# A nanobody against a Psychrobacter PepSY domain

The nanobody covered a patch of a PepSY domain-containing protein from Psychrobacter that ran from a helix, across neighbouring loops, onto the strands. Arginine and lysine side chains lay there among hydrophobic and small polar ones.

Target sequence: MLNPRNNKRYKNDDIEDSIKRDSRYPAIKQRAVNKVRSMGYRVEDIEFEEKNGRGVFEIEAKRGSQEYEILLGYPNLNVIKIEKD

Starting nanobody: QVQLQESGGGLVQSGGSLRLSCAASRNISEFLLMGWYRQAPGNQRELVASITRLGDTDYVDSVKGRFTISRDIAENTVYLQMNSLNPEDTAVYYCKGLLEIRGRVYDYWGKGTQVTVSS

Predicted structure:
Amino acid sequence: MLNPRNNKRYKNDDIEDSIKRDSRYPAIKQRAVNKVRSMGYRVEDIEFEEKNGRGVFEIEAKRGSQEYEILLGYPNLNVIKIEKD
Amino acid sequence: QVQLQESGGGLVQSGGSLRLSCAASRNISEFLLMGWYRQAPGNQRELVASITRLGDTDYVDSVKGRFTISRDIAENTVYLQMNSLNPEDTAVYYCKGLLEIRGRVYDYWGKGTQVTVSS
């Protein structure tokens, strides 16, 4: 078993790591992708970040030839932002 | 422009049911997402339920199994069926729509409808 070195960004990494270990996380992540697709986008990438003590999915998406950044809150998947890139 | 008008709020006893309606002034299939939010006194406005353009639905945990969001595209209306109501559901309920216009996304809100659940 290999243990990576600790990172100096403890506060953000601790919260992100805690959420990713939640048994609900994989299903909520898939629901986030499905929700964005059901809004009419193609999902290109999804990342999970911690902002101000809360989890956020950052999603790169396309609609037609246009690229978008979409932020969804964790765990309720409320739409925080949709911006054209 | 875009108008959203809620109706169906009122006073109901605990355990009761209400159906909220949100009538839109334009084709509801044009919205990326429509949803219901609620705000109790002293609290921030919080998501209750949403339905996407293609019909995918989401709910916050506190209403799962009790509330159902739906829509009737022909009537240009989104509904929230609220069952097994309890006093914690008391709030002003707002309809929200997200609309993309030339790559920019705009939020549109109704004026809200009061739901009061008595014990």
């Amino acid at each position: 078993m290999l243990n990576p070195r600790n990172n100096k960004r403890y506060k953000n990494d601790d919260i992100e790591d805690s959420i990713k270990r939640d048994s609900r996380y994989p299903a909520i992540k898939q629901r986030a992708v499905n929700k964005v697709r059901s809004m009419g986008y193609r999902v290109e990438d999804i990342e999970f970040e911690e902002k101000n003590g809360r989890g956020v999915f950052e999603i790169e998406a396309k609609r037609g030839s246009q690229e978008y950044e979409i932020l969804l809150g964790y765990p309720n998947l409320n739409v925080i932002k949709i911006e054209k890139d | 422009q875009v108008q959203l008008q809620e109706s169906g709020g009122g006073l109901v006893q605990s355990g009761g049911s209400l159906r909220l309606s949100c009538a839109a002034s334009r084709n509801i299939s044009e919205f990326l997402l429509m949803g219901w939010y609620r705000q109790a006194p002293g609290n921030q406005r919080e998501l209750v339920a949403s339905i996407t353009r293609l019909g995918d639905t989401d709910y916050v945990d506190s209403v799962k199994g009790r509330f159902t969001i739906s829509r009737d595209i022909a009537e240009n209306t989104v509904y929230l069926q609220m069952n097994s109501l309890n006093p914690e559901d008391t709030a002003v309920y707002y309809c929200k729509g997200l609309l993309e216009i030339r790559g920019r996304v705009y939020d549109y809100w109704g004026k809200g409808t009061q739901v009061t659940v008595s014990s």

Residues are numbered sequentially along each chain, without an antibody numbering scheme. All structures and mutation effects were computed, and none was measured. Each candidate was a mutation of the nanobody compared with the working design, the best sequence up to that point.

## The strands and the helix end

E100N changed Glu100 in CDR3, which formed a salt bridge with the target's Arg63 and both hydrogen-bonded to and rested against its Tyr68. The predicted verdict was a greatly impaired binder. Asn100 kept the hydrogen bond but lost the salt bridge and the packing, suggesting that a short, neutral amide could not replace the charge and reach of glutamate.

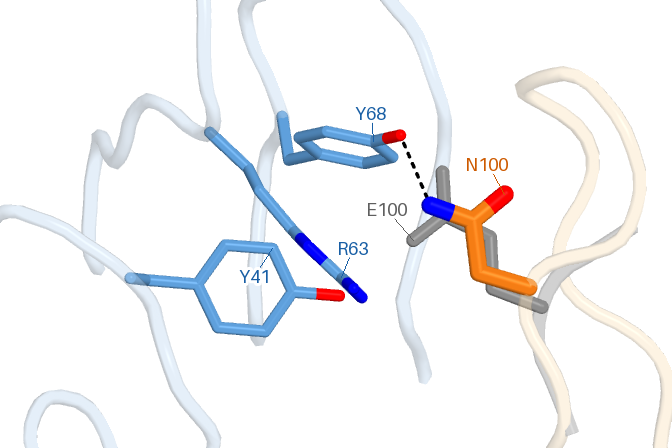
E100N near the target's Tyr41, Arg63 and Tyr68, with the old side chain in gray, the new one in orange and target residues in blue. Throughout, dashed lines are the polar contacts of just the one model drawn; the description keeps to bonds found in a majority of the models.

L33F replaced Leu33 in CDR1, which lay against the target's Met39. With this mutation, the prediction was for much looser binding. No reliable pose emerged, so the cause was uncertain, although a rigid aromatic ring may have been too large for the space beside the methionine.

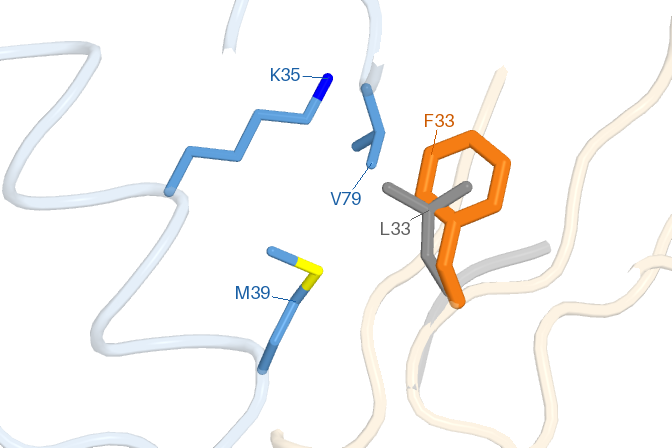
L33F with the target's Lys35, Met39 and Val79.

T52N altered Thr52 in CDR2, which hydrogen-bonded to both the side chain and backbone of the target's Ser38 and nestled against Ser38 and Met39. It left the modelled hold on the target far looser, with no dependable placement of the nanobody. Asparagine is polar too, but probably could not reproduce the arrangement of threonine's hydroxyl and methyl groups.

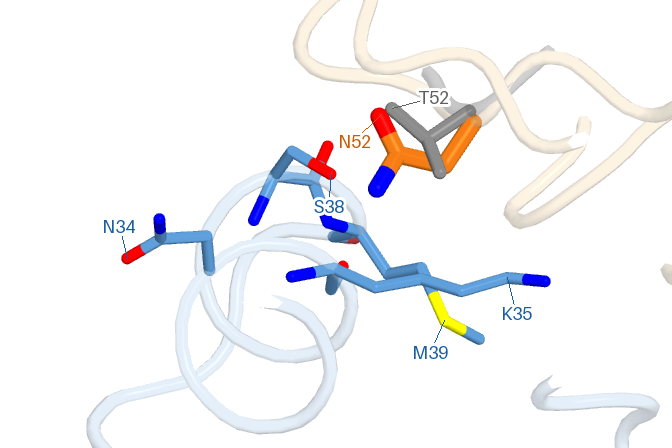
T52N laid onto the working design's pose, with the target's Asn34, Lys35, Ser38 and Met39.

L54I exchanged Leu54 in CDR2, which touched the target's Ser38 and shared a backbone-to-backbone hydrogen bond with it. Modelled in the complex, this candidate appeared to be a weaker binder. Ile54 kept both interactions, so the contacts did not explain the drop.

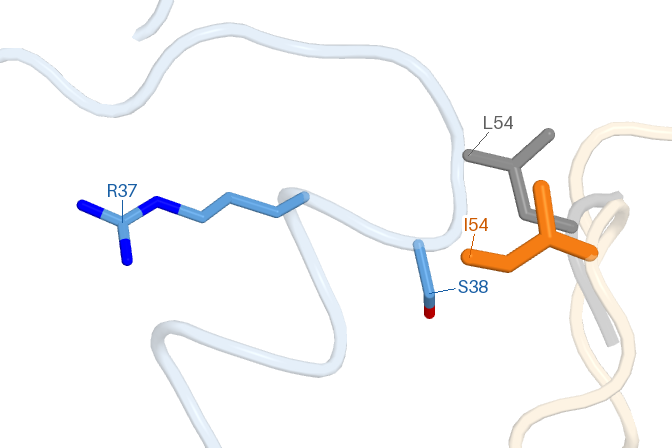
L54I beside the target's Arg37 and Ser38.

V105N put a polar amide in place of Val105 in CDR3, which sat against the target's Ile82. Against the working design, predicted binding was far worse. Asn105 still touched Ile82, but the nanobody's Leu98 lost contact with the target's Val79. A polar group probably suited this hydrophobic patch poorly and unsettled the nearby part of the loop.

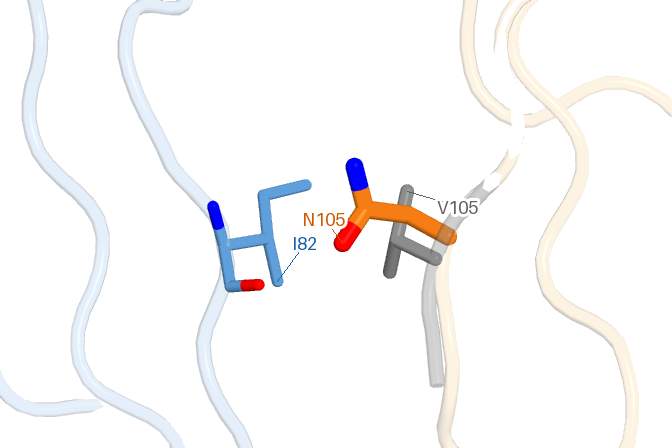
V105N beside the target's Ile82.

G103E added a side chain at Gly103 in CDR3, which only grazed the target's Tyr68 and Lys84. The computed verdict was an improved binder, and G103E entered the working design. Glu103 lay against the target's Gln66 and formed a salt bridge with Lys84. A long acidic side chain apparently reached partners that glycine could not.

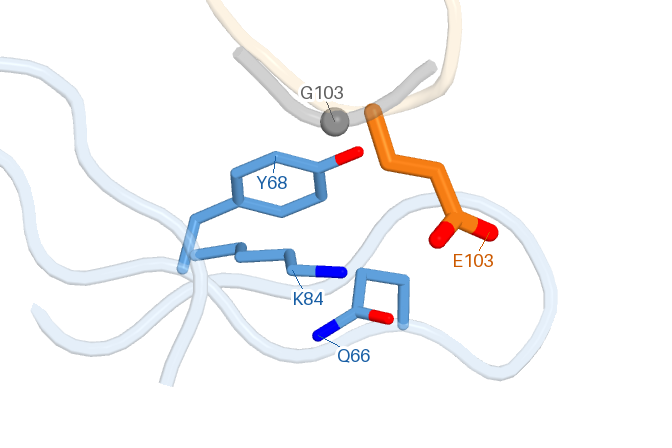
G103E with the target's Gln66, Tyr68 and Lys84.

## The helix face and the adjoining loop

L33F was introduced again, now alongside Glu103, at the leucine that contacted the target's Met39. Much looser binding was predicted. Once more the nanobody had no trustworthy pose, consistent with a local size limit that the change in CDR3 did not relieve.

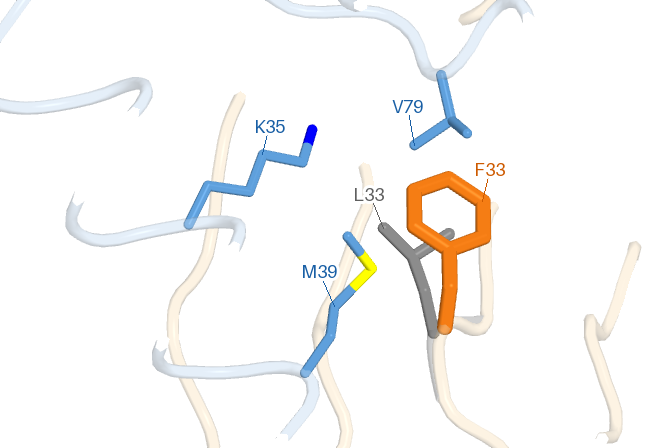
L33F in the Glu103 background, with the target's Lys35, Met39 and Val79.

T52L swapped the threonine that hydrogen-bonded to the target's Ser38 and touched Met39 for a purely hydrophobic residue. The expected hold on the target became far looser, and the complex could not be modelled with confidence. Leucine is bulkier and has no hydroxyl, so it probably neither fitted nor satisfied the polar groups of Ser38.

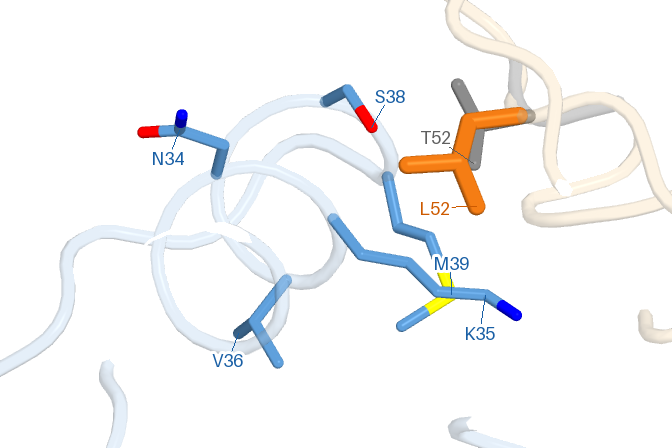
L52 of the T52L candidate laid onto the working design's pose, with the target's Lys35, Val36, Ser38 and Met39.

L32G removed the side chain of Leu32 in CDR1, which in the working design rested on the target's Met39 and Tyr41. In the model, this candidate seemed a much weaker binder, and its position was uncertain. Glycine would give up that hydrophobic contact and might also make CDR1 more flexible.

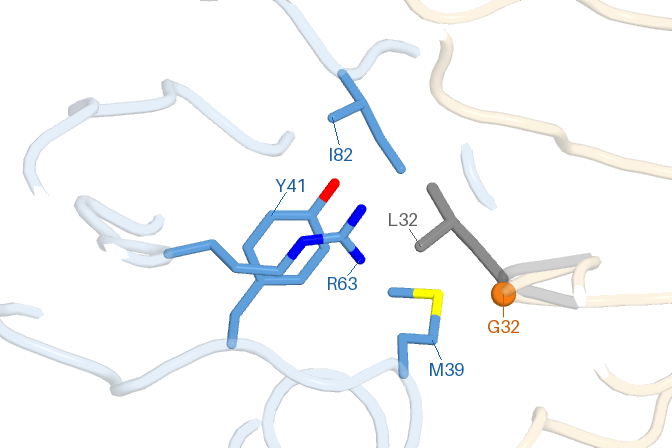
L32G laid onto the working design's pose, with the target's Met39, Tyr41, Arg63 and Ile82.

L54P placed proline at Leu54, whose backbone was hydrogen-bonded to that of the target's Ser38. Computed binding was far worse than for the working design, with no convincing pose. Proline lacks an amide hydrogen and restricts the backbone, either of which could have disrupted the pairing that isoleucine preserved.

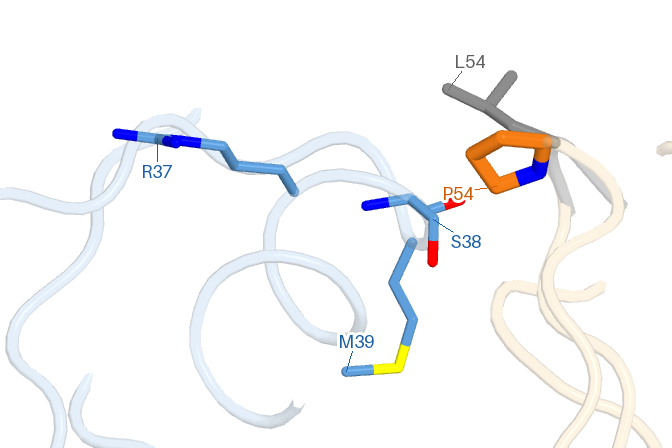
L54P laid onto the working design's pose, with the target's Arg37, Ser38 and Met39.

D58N neutralised Asp58 in CDR2, which formed salt bridges with Arg31 and Lys35 on the target's helix. The prediction was a severely impaired binder without a settled pose. Because asparagine is nearly the same size as aspartate, the missing negative charge was the likeliest cause.

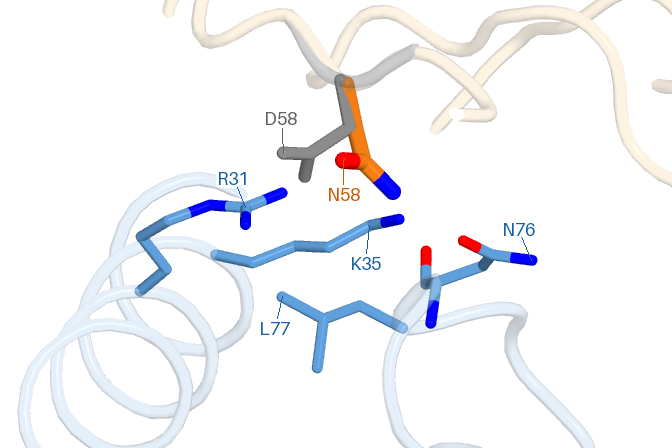
D58N laid onto the working design's pose, with the target's Arg31, Lys35, Asn76 and Leu77.

S50A removed the hydroxyl of Ser50 in CDR2, a hydrogen-bond partner of the target's Lys35. The model pointed to much looser binding and gave no reliable complex. Together with D58N, this suggested that the lysine needed polar partners when the nanobody covered it.

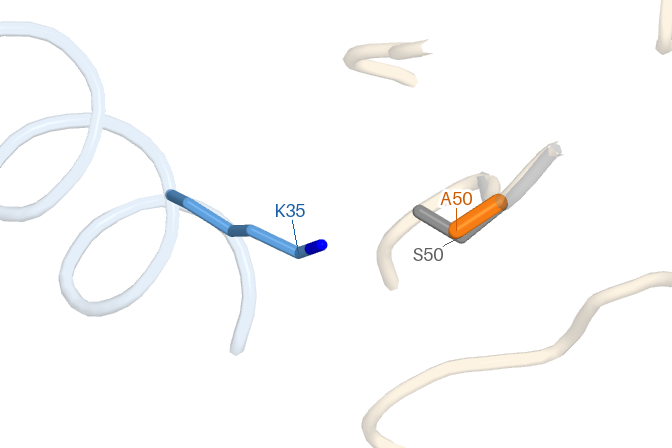
S50A laid onto the working design's pose, with the target's Lys35.

## The Asn78–Val79 loop and the Ser38 site

K96R changed Lys96 at the base of CDR3, which made only glancing contact with the target's Val79. It left the predicted hold tighter and joined G103E in the working design. Arg96 hydrogen-bonded to the backbone of Val79, while the nanobody's framework Tyr37 gained a hydrogen bond and close contact with the target's Asn78. Since the charge was unchanged, the benefit probably came from arginine's greater reach and its hydrogen-bonding guanidinium group.

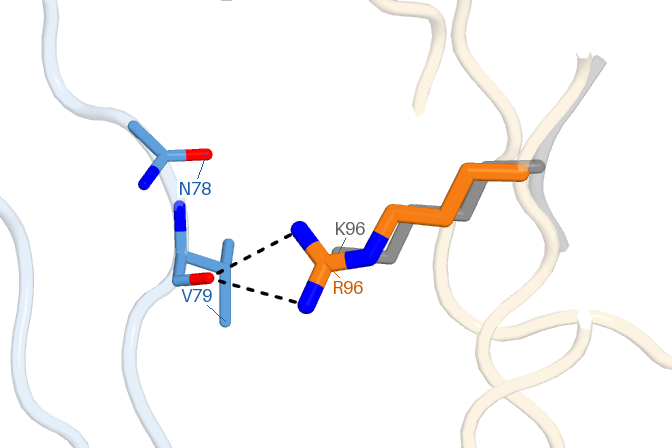
K96R with the target's Asn78 and Val79.

T52D introduced a carboxylate at Thr52, the residue that engaged the target's Ser38 and Met39. As modelled, the candidate looked a far weaker binder. Asp52 still touched and hydrogen-bonded to Ser38, but lost the bond to its backbone and the contact with Met39. The nanobody's Leu32 also left Met39, Leu54 lost its backbone bond to Ser38, and Asp56 no longer touched that serine. With asparagine and leucine also disfavoured, the site appeared to need threonine's compact shape and hydroxyl together.

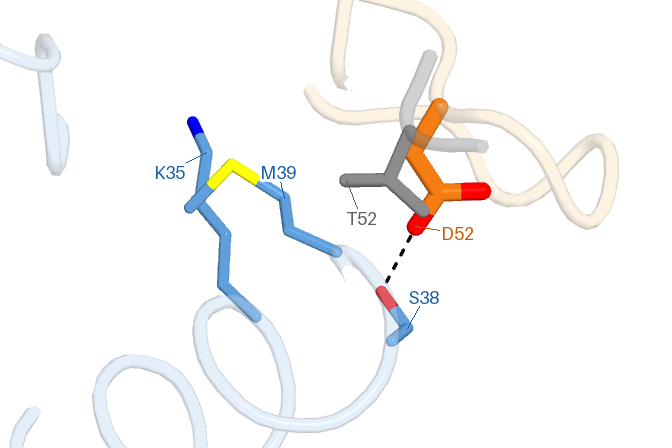
T52D with the target's Lys35, Ser38 and Met39.

R96G stripped away the arginine that hydrogen-bonded to the backbone of the target's Val79. Relative to the working design, predicted binding was worse. Gly96 made no lasting contact, the nanobody's Tyr37 lost its interactions with the target's Asn78, and Leu32 parted from Met39. A new salt bridge between the nanobody's Asp61 and the target's Arg24 did not compensate. The Tyr37 contacts had come and gone with Arg96, suggesting that the arginine helped seat the framework against this loop.

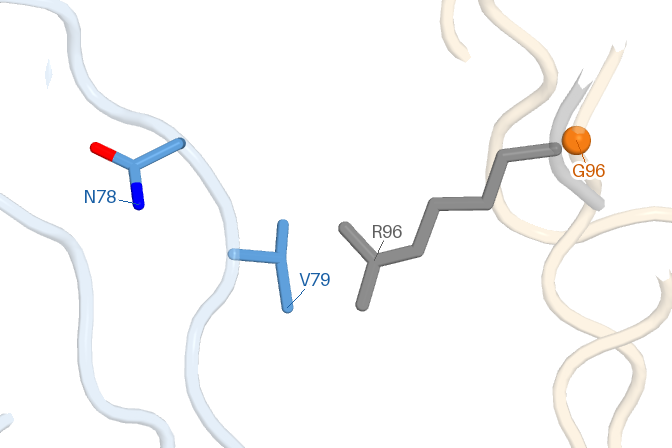
R96G with the target's Asn78 and Val79.

L54I was tried with Glu103 and Arg96 present, again at the leucine that touched the target's Ser38 and paired with its backbone. The computed verdict was a roughly equivalent binder, and Leu54 stayed. Ile54 preserved both interactions, as it had before. The contacts did not reveal why the same mutation had carried a cost in the starting design.

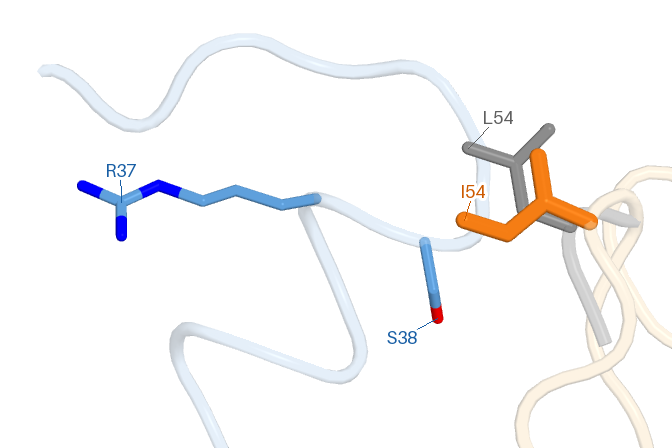
L54I in the Glu103 and Arg96 background, with the target's Arg37 and Ser38.

## The whole interface

The best design carried G103E and K96R and was predicted to bind far better than the starting nanobody, with a confidently modelled interface.

Final nanobody: QVQLQESGGGLVQSGGSLRLSCAASRNISEFLLMGWYRQAPGNQRELVASITRLGDTDYVDSVKGRFTISRDIAENTVYLQMNSLNPEDTAVYYCRGLLEIRERVYDYWGKGTQVTVSS

In this model Glu103 still lay against the target's Gln66, but its salt bridge with Lys84 was absent, leaving that bridge's contribution in doubt.

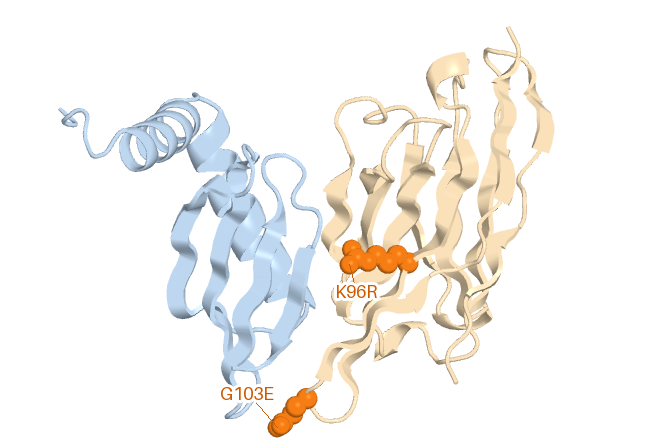
The final complex, with the target in pale blue, the nanobody in pale orange and the side chains changed by G103E and K96R as orange spheres.

## What the target wanted from a binder

On the helix, the predictions favoured an acidic residue at nanobody position 58, facing the target's Arg31 and Lys35, and a hydroxyl at position 50 for that same lysine. The target's Ser38 was best served by threonine at 52 and a backbone free to hydrogen-bond at 54, where isoleucine offered no gain over leucine. Leucines at 32 and 33 suited the target's Met39, with Leu32 also covering Tyr41.

Along CDR3, the predictions favoured glutamate at 100 for the target's Arg63 and Tyr68, glutamate at 103 beside its Gln66, and hydrophobic valine at 105 against its Ile82. Arginine at 96 suited the backbone of the target's Val79 and came with framework contact to Asn78.

The predictions argued against neutral amides at nanobody positions 58, 100 and 105, alanine at 50, an aromatic ring at 33, proline at 54, glycine at 32 or 96, and every replacement tried for Thr52.